# Reading the interface of a minibinder for a DinB-like protein

The starting design is a 78-residue minibinder, and its target is a bacterial DinB-like domain-containing protein. Every structure and binding outcome here comes from computation, not experiment.

Target sequence: MQETAERLRQLINSQIGTLKLVSEAEASVKPSPQKWSKKEILGHLIDSATNNQTKFVKTMETGGQDLPGYHQDEWVELQAYQKANWLQLIDLWRAINLHLAHLIENTPESTLQNTLTIENAGPFTLEFIMKDYIEHTKHHLLQILPDAGLTSTFKMVY

Starting binder sequence: MTLEDLPPEIQELYYALEAAETAEEARELLLEMRDYMKRYRAQSSDEEFALEMQILEAFARRYGLDPDHPEFDPYSYL

The predicted pose of the binder on its target:
């Protein structure tokens, strides 16, 4: 898991400078009432990090669990990310994700095949969901920073 | 990778989306596609999942729906 942890650290650290170039005003723009601002997208990634930290640790303890999801829209609203300070959100996002990289790097090898089901999704192995978390992070980072040089793991061919 | 490489259930949803007559019909089919993608993520390659996401987003746009709306997010288990 050292390579996976390094991938997450590199993703996080490579994007901090570009995120900080987005002004408070730009980060606060909602493209429409139904669309998230950049603050809200980053806030969703913070919620994903906290929820998945819990899932990772629970799955290290015991395999075969059914774990709850969370309501993304309701959480973004209740967290009031739209009213938060942009630089503070960046600091929190960085800190929690560097802790996730620490967890991934130090995951006992004997637990990597422990499984979890999240509502009706899965079962996933711990190893799979840790890697998939990084792809989810990239997906939403592209919504904030479309020109950031992040690449999809797949190019459409049809 | 092309449509024919995807699971039969996704192919059926693709053709149903092509035949949909209203945004409401399309929305219900897109939610079904999202649920399938979530349910079977562990058995999908990254390439399969990315193509399925592109199809879902393309049909959402075609029917005037917002592809970035969280209701269509197949990563909602994360």
């Amino acid at each position: 898991m050292q390579e996976t942890a390094e991938r997450l650290r590199q993703l996080i650290n490579s994007q901090i400078g570009t995120l900080k170039l987005v002004s408070e005003a730009e980060a606060s723009v909602k493209p429409s009432p139904q669309k998230w601002s950049k603050k809200e997208i980053l806030g969703h990634l913070i919620d994903s990090a906290t929820n998945n930290q819990t899932k990772f640790v629970k799955t290290m303890e015991t395999g075969g669990q059914d774990l709850p999801g969370y309501h993304q829209d309701e959480w973004v609203e209740l967290q009031a990310y739209q009213k938060a300070n942009w630089l503070q959100l960046i600091d929190l996002w960085r800190a929690i994700n560097l802790h996730l990289a620490h967890l991934i790097e130090n995951t006992p090898e004997s637990t990597l095949q422990n499984t979890l089901t999240i509502e009706n999704a899965g079962p996933f192995t711990l190893e799979f969901i840790m890697k998939d978390y990084i792809e989810h992070t990239k997906h939403h980072l592209l919504q904030i920073l479309p020109d950031a040089g992040l690449t999809s793991t797949f190019k459409m061919v049809y | 990778m092309t449509l024919e490489d995807l699971p039969p259930e996704i192919q059926e949803l693709y053709y149903a989306l092509e035949a949909a007559e209203t945004a409401e019909e399309a929305r219900e089919l897109l939610l079904e596609m999202r649920d399938y993608m979530k349910r079977y993520r562990a058995q999908s390659s990254d390439e399969e999942f990315a193509l399925e996401m592109q199809i879902l987003e393309a049909f959402a746009r075609r029917y005037g729906l917002d592809p970035d709306h969280p209701e269509f997010d197949p990563y909602s288990y994360l």

On the binder's second helix, Arg41 forms a salt bridge with target Asp132 and lies against target Phe124 and Phe128. The third helix meets target His139 and the target's tail, from Phe154 to Tyr158. The binder's closing loop sets Tyr75 against target His136 and His139, and Tyr77 in a hydrophobic patch beside target Asp132. Its last residue, Leu78, hydrogen bonds through its backbone to target Ser48, Asn52 and Tyr70.

Each new design adds swaps to the best design so far, called the reference, and is compared with it.

## 1. Y14H + D46S

The Y14H + D46S mutation boosts predicted affinity for the target. On the binder's first helix, Tyr14 has no lasting target contact, whereas His14 rests against target Tyr158 and hydrogen bonds to it. On the third helix, Asp46 only grazes target Thr153 and Phe154, while Ser46 settles against Phe154.

Binder Gln54 also gains hydrogen bonds to the backbone of target Lys155 and Val157, and binder Ala58 meets target Tyr158. Together, the swaps seem to secure the target's tail. Both are carried forward.

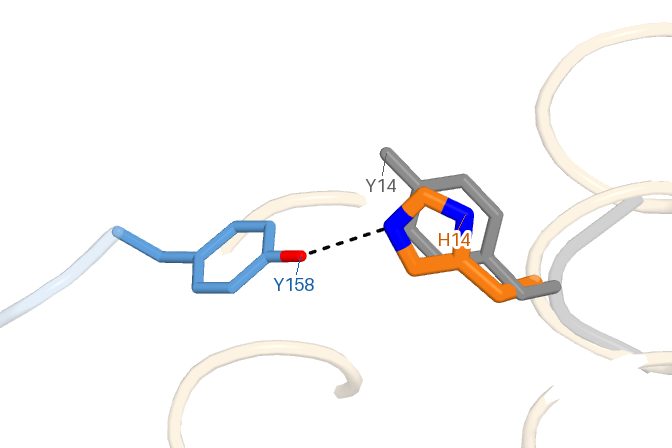
Y14H beside target Tyr158, with the old side chain gray, the new one orange and the target residue blue. Dashes in these pictures mark polar contacts in a single prediction; the text follows the consensus of the predictions, so the two can differ.

## 2. R41F + Y77L

Next is R41F + Y77L, and predicted affinity is much worse. The binder can no longer be placed reliably, so only the old contacts can be read. Phenylalanine cannot replace the salt bridge from binder Arg41 to target Asp132, and leucine lacks the hydroxyl that binder Tyr77 offers the same carboxylate. Depriving Asp132 of these partners is a plausible cause. The reference remains design 1.

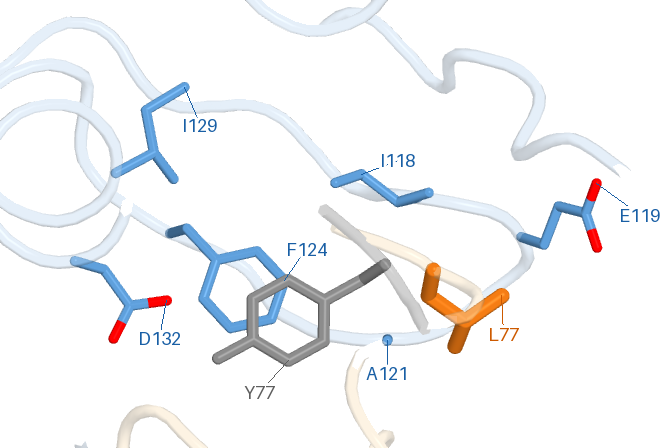
Y77L among target Ile118, Ala121, Phe124, Ile129 and Asp132.

## 3. K38I + M53L

The K38I + M53L variant is expected to gain affinity for the target. On the second helix, Lys38 forms a salt bridge with target Glu119 and leans on target Ala121; Ile38 gives up the bridge and only brushes Ala121. On the third helix, Leu53 sits against target His139, which Met53 scarcely reaches. Binder Ala42 also picks up target Gly122.

Better packing may outweigh the lost charge pair, though neither swap can be credited alone. This design becomes the reference.

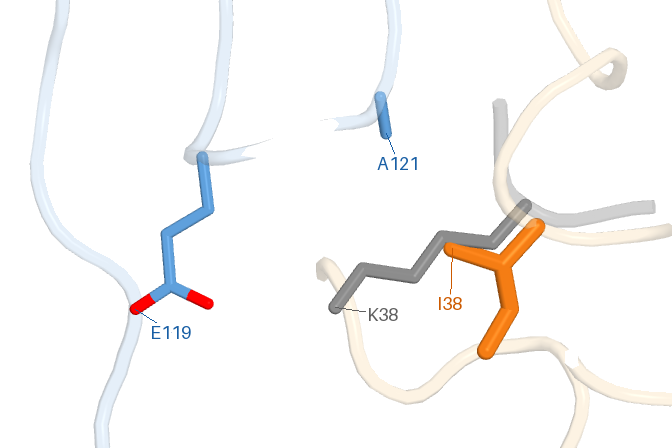
K38I beside target Glu119 and Ala121.

## 4. T2S + P7S + S46P + Y77H

If the binder takes on T2S + P7S + S46P + Y77H, its engagement with the target is predicted to be impaired. Loop positions 2 and 7 make no lasting target contact before or after, and Pro46 still meets target Phe154. His77 keeps the hydrogen bond to target Asp132, but its smaller ring loses target Ala121. Binder His14 also stops packing against target Tyr158. Either loss could contribute, and the swaps are dropped.

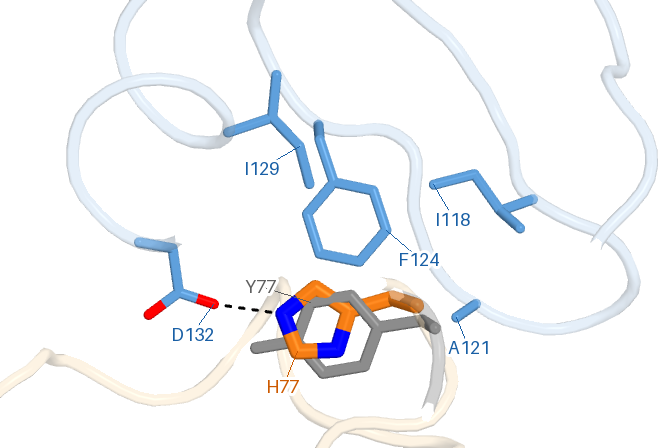
Y77H among target Ile118, Ala121, Phe124, Ile129 and Asp132.

## 5. P8E + D68H

Relative to the reference, P8E + D68H leaves the modelled association about the same. Position 8, on the first helix, stays off the interface. In the closing loop, Asp68 already rests against target Gln143, and His68 adds a hydrogen bond to it. Such a bond may bring little net benefit when it replaces bonds to water. Design 3 remains the reference.

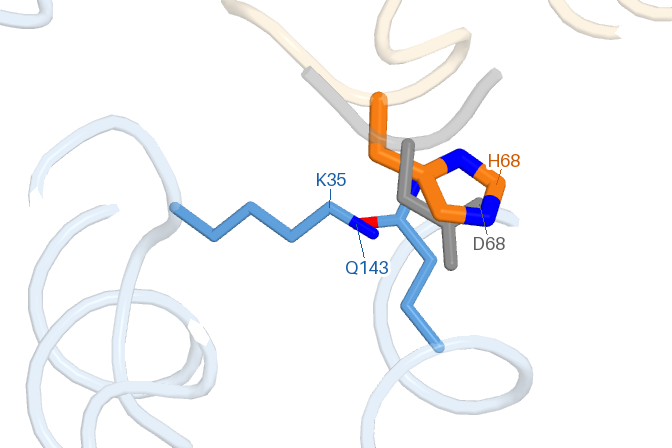
D68H near target Lys35 and Gln143.

## 6. A42G + S46P

The A42G + S46P mutation severely compromises predicted affinity. Ala42, on the second helix, fits against target Gly122 and Phe124; without the methyl group, Gly42 only skims target Phe124 and Phe128. Pro46 retains target Phe154, and binder Ile38 gains firmer contact with target Ala121.

Lost packing at position 42 is a likely cost, and both glycine and proline can destabilize helices. Neither swap is kept.

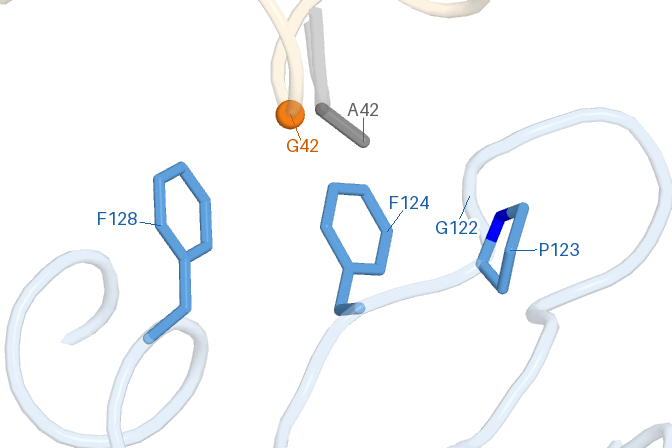
A42G facing target Gly122, Pro123, Phe124 and Phe128.

## 7. A42V + Q54M + E57W + Y77K

With A42V + Q54M + E57W + Y77K, computed affinity worsens sharply, and no dependable arrangement of the complex emerges. Methionine lacks the amide with which binder Gln54 bonds to the backbone of target Lys155, Val157 and Tyr158. Lys77 brings a charge where a ring had met hydrophobic target residues. Val42 adds bulk beside target Phe124, as does Trp57 near target His139. Any of these could be responsible, and all are discarded.

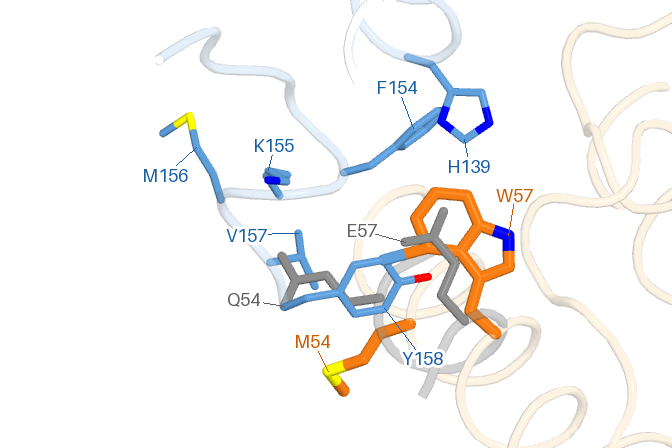
Q54M + E57W near target His139 and the stretch from Phe154 to Tyr158.

## 8. L3F + I38H

The L3F + I38H variant is predicted to lose a great deal of affinity. In the binder's opening loop, Leu3 grazes target Tyr158, while Phe3 has no stable contact. His38, like Ile38, only brushes the target loop around Ala121.

These small local differences explain little. Elsewhere, binder Ala42 loses target Gly122, Leu53 loses target His139, and Gln54 loses its bond to target Lys155, although binder Asp68 gains one to target Gln143. This suggests a shift in how the binder sits. The reference is unchanged.

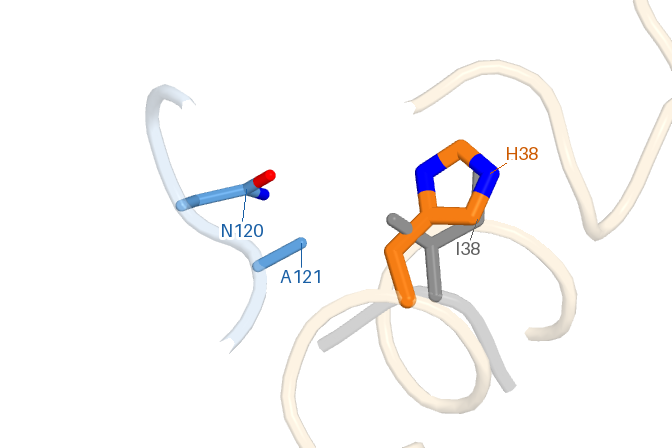
I38H beside target Asn120 and Ala121.

## 9. S46V + A58T

If the binder takes on S46V + A58T, its engagement is expected to suffer. Val46 loses the contact Ser46 makes with target Phe154, which binder Leu51 now touches. Thr58, like Ala58, lies against target Tyr158. Binder Gln54 loses its bonds to the backbone of target Lys155 and Tyr158, and binder Ala42 loses target Gly122.

Both new side chains are beta-branched and may seat the third helix less well along the target's tail. Neither is retained.

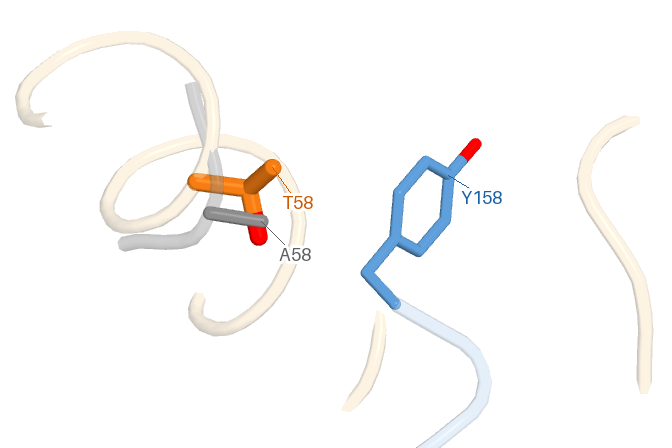
A58T against target Tyr158.

## 10. H14Y + A16L + S46P + Y77F

Relative to the reference, H14Y + A16L + S46P + Y77F greatly weakens the predicted association, leaving the binder's placement uncertain. Phe77 keeps an aromatic ring but lacks the hydroxyl for target Asp132. Tyr14 replaces the histidine that bonds to target Tyr158, Pro46 may disturb the third helix, and Leu16 enlarges a first-helix position that had no target contact. The missing hydroxyl is therefore only one suspect. Design 3 stays the reference.

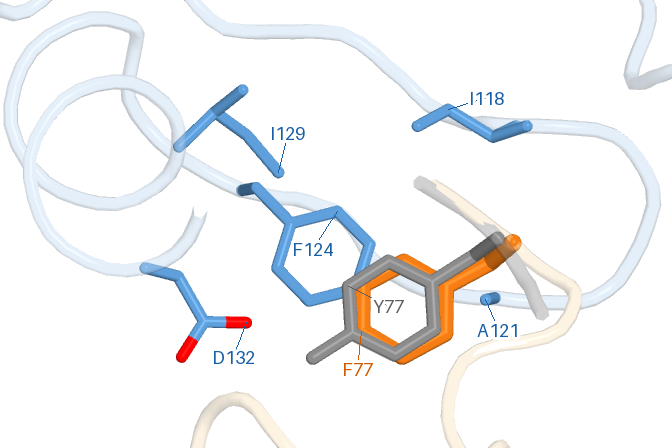
Y77F among target Ile118, Ala121, Phe124, Ile129 and Asp132.

## 11. H14F + Y75L

The H14F + Y75L mutation heavily compromises modelled affinity. Phe14 has no ring nitrogen for hydrogen bonding and loses target Tyr158. In the closing loop, Leu75 keeps target His136 and His139 but trades target Glu135 for Phe154.

Target Phe154 also exchanges binder Ser46 and Glu47 for binder Arg41 and Phe49, while binder Leu51 loses target Val157. The target's tail appears to be held less favorably, and both swaps are dropped.

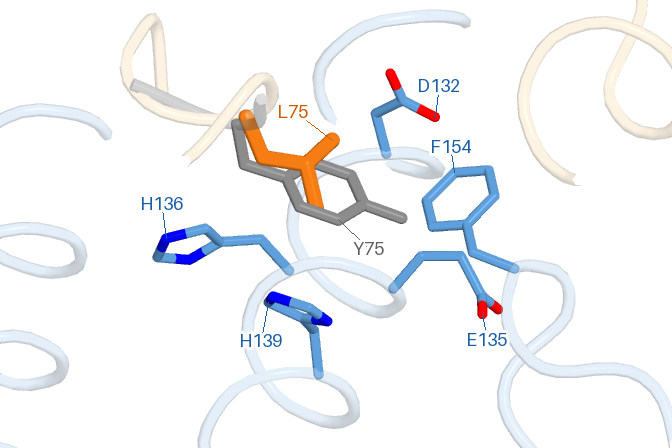
Y75L near target Glu135, His136, His139 and Phe154.

## 12. P8E + E32R + D68H + H69S

Next is P8E + E32R + D68H + H69S, and predicted affinity improves. Helix positions 8 and 32 remain off the interface. His68 again hydrogen bonds to target Gln143, while Ser69 gives up the contact of His69 with target Gln34. Binder Asp66 loses its salt bridge to target Lys35, and binder Asp73 its hydrogen bond to target His140.

The contacts do not explain the gain. Since P8E + D68H alone changes little, E32R, H69S or both seem to be needed. All four swaps enter the new reference.

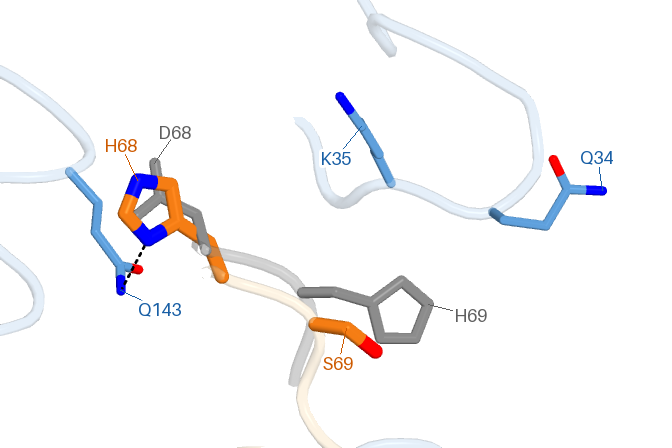
D68H + H69S near target Gln34, Lys35 and Gln143.

## 13. A50W + A58I

The A50W + A58I variant is expected to lose affinity by a wide margin. Trp50 keeps the alanine's contact with target Phe154, reaches target Ser152 and hydrogen bonds to target Glu135. Ile58 still meets target Tyr158.

However, binder Leu51 loses target Val157, and binder Gln54 loses its bonds to the backbone of target Lys155 and Val157. Extra bulk on the third helix probably displaces the tail, at a cost the new contacts cannot repay. Design 12 remains the reference.

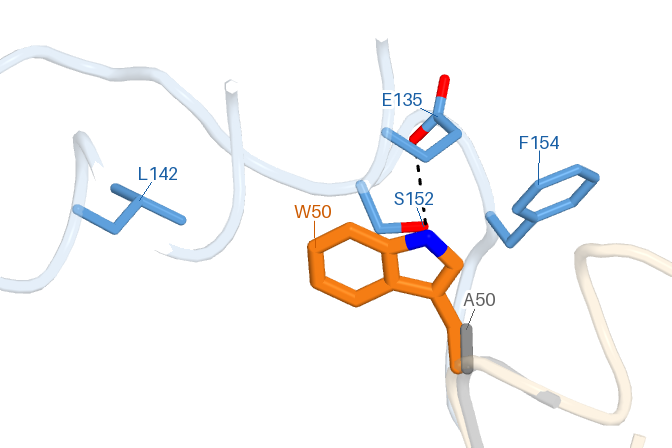
A50W among target Glu135, Leu142, Ser152 and Phe154.

## 14. A42G + S46P

If the new reference takes on A42G + S46P, its engagement is predicted to be greatly impaired, as in design 6. Gly42 again exchanges snug contact with target Gly122 and Phe124 for a light touch on Phe124 and Phe128, while Pro46 keeps target Phe154. The penalty thus recurs on a second background, though the swaps remain unseparated. Neither is kept.

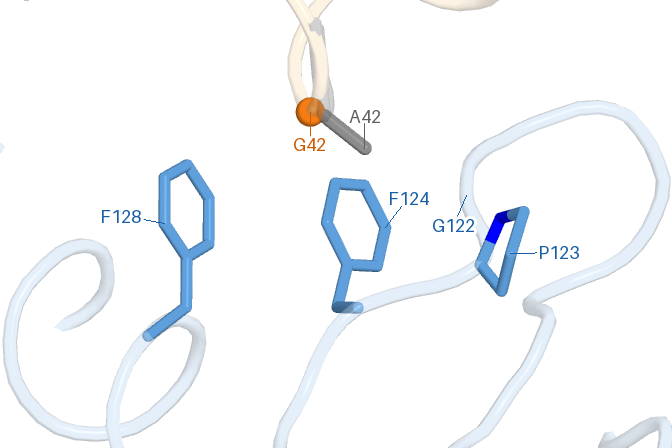
A42G beside target Gly122, Pro123, Phe124 and Phe128.

## 15. I38P + Y77I

Relative to the reference, I38P + Y77I sharply weakens the computed association, and no trustworthy bound structure results. Ile38 only grazes target Asn120 and Ala121, but proline there could distort the second helix. Ile77 is hydrophobic, yet offers neither the flat ring that meets target Phe124 nor the hydroxyl for target Asp132. Both effects may matter, and the swaps are discarded.

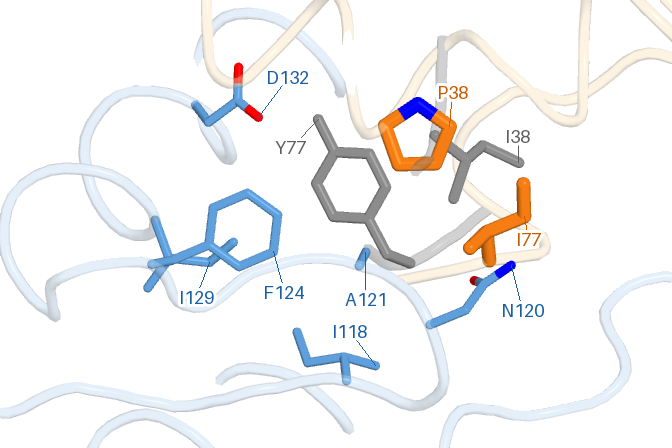
I38P + Y77I, overlaid on the reference's pose, near target Asn120, Ala121, Phe124 and Asp132.

## 16. I38L + H68Y

The I38L + H68Y mutation compromises predicted affinity. Leu38 still brushes target Ala121 but no longer Asn120. Tyr68 lies against target His139 and Gln143 without the hydrogen bond that His68 makes to Gln143, while the backbone of binder Tyr77 gains a bond to target Lys55.

Gaining the Gln143 bond does little in design 5, so its loss is a doubtful explanation by itself. Neither swap is carried forward.

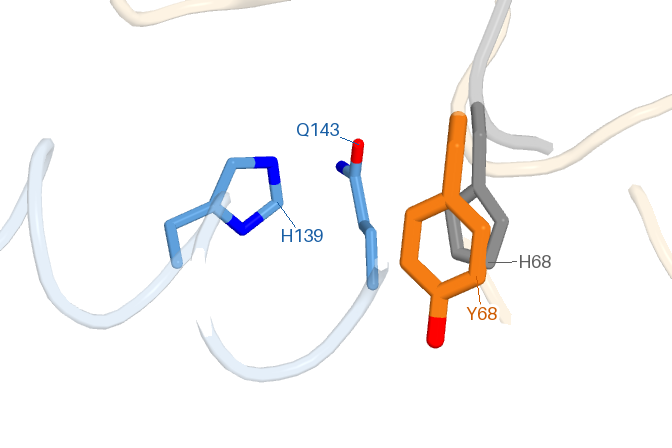
H68Y beside target His139 and Gln143.

## The resulting binder and the target's preferences

The best overall is design 12, with far better predicted binding than the start. It carries P8E + Y14H + E32R + K38I + D46S + M53L + D68H + H69S.

Final binder sequence: MTLEDLPEEIQELHYALEAAETAEEARELLLRMRDYMIRYRAQSSSEEFALELQILEAFARRYGLDPHSPEFDPYSYL

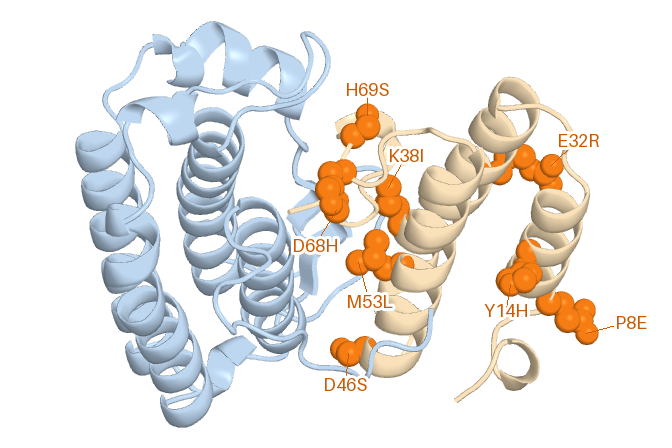
The whole final complex, with the target pale blue, the binder pale orange and side chains that differ from the start as orange spheres.

Because the swaps come in groups, preferences at single positions are inferences. Around target Asp132 and Phe124, the predictions favor side chains that combine packing with a polar tip: binder Arg41 for the salt bridge and Tyr77 for the hydrogen bond, with a small Ala42 alongside. Binder Leu53 and Tyr75 cover target His139, while Pro70 and Leu78, never varied, supply further loop contacts.

Along the target's tail, the predictions favor hydrogen bonding from binder His14 to target Tyr158 and from binder Gln54 to the target backbone, with small side chains at binder positions 46, 50 and 58. They disfavor designs that replace Tyr77, put glycine or proline at the helical contact positions tried, or crowd the third helix with bulky or beta-branched residues at the expense of Gln54's hydrogen bonds.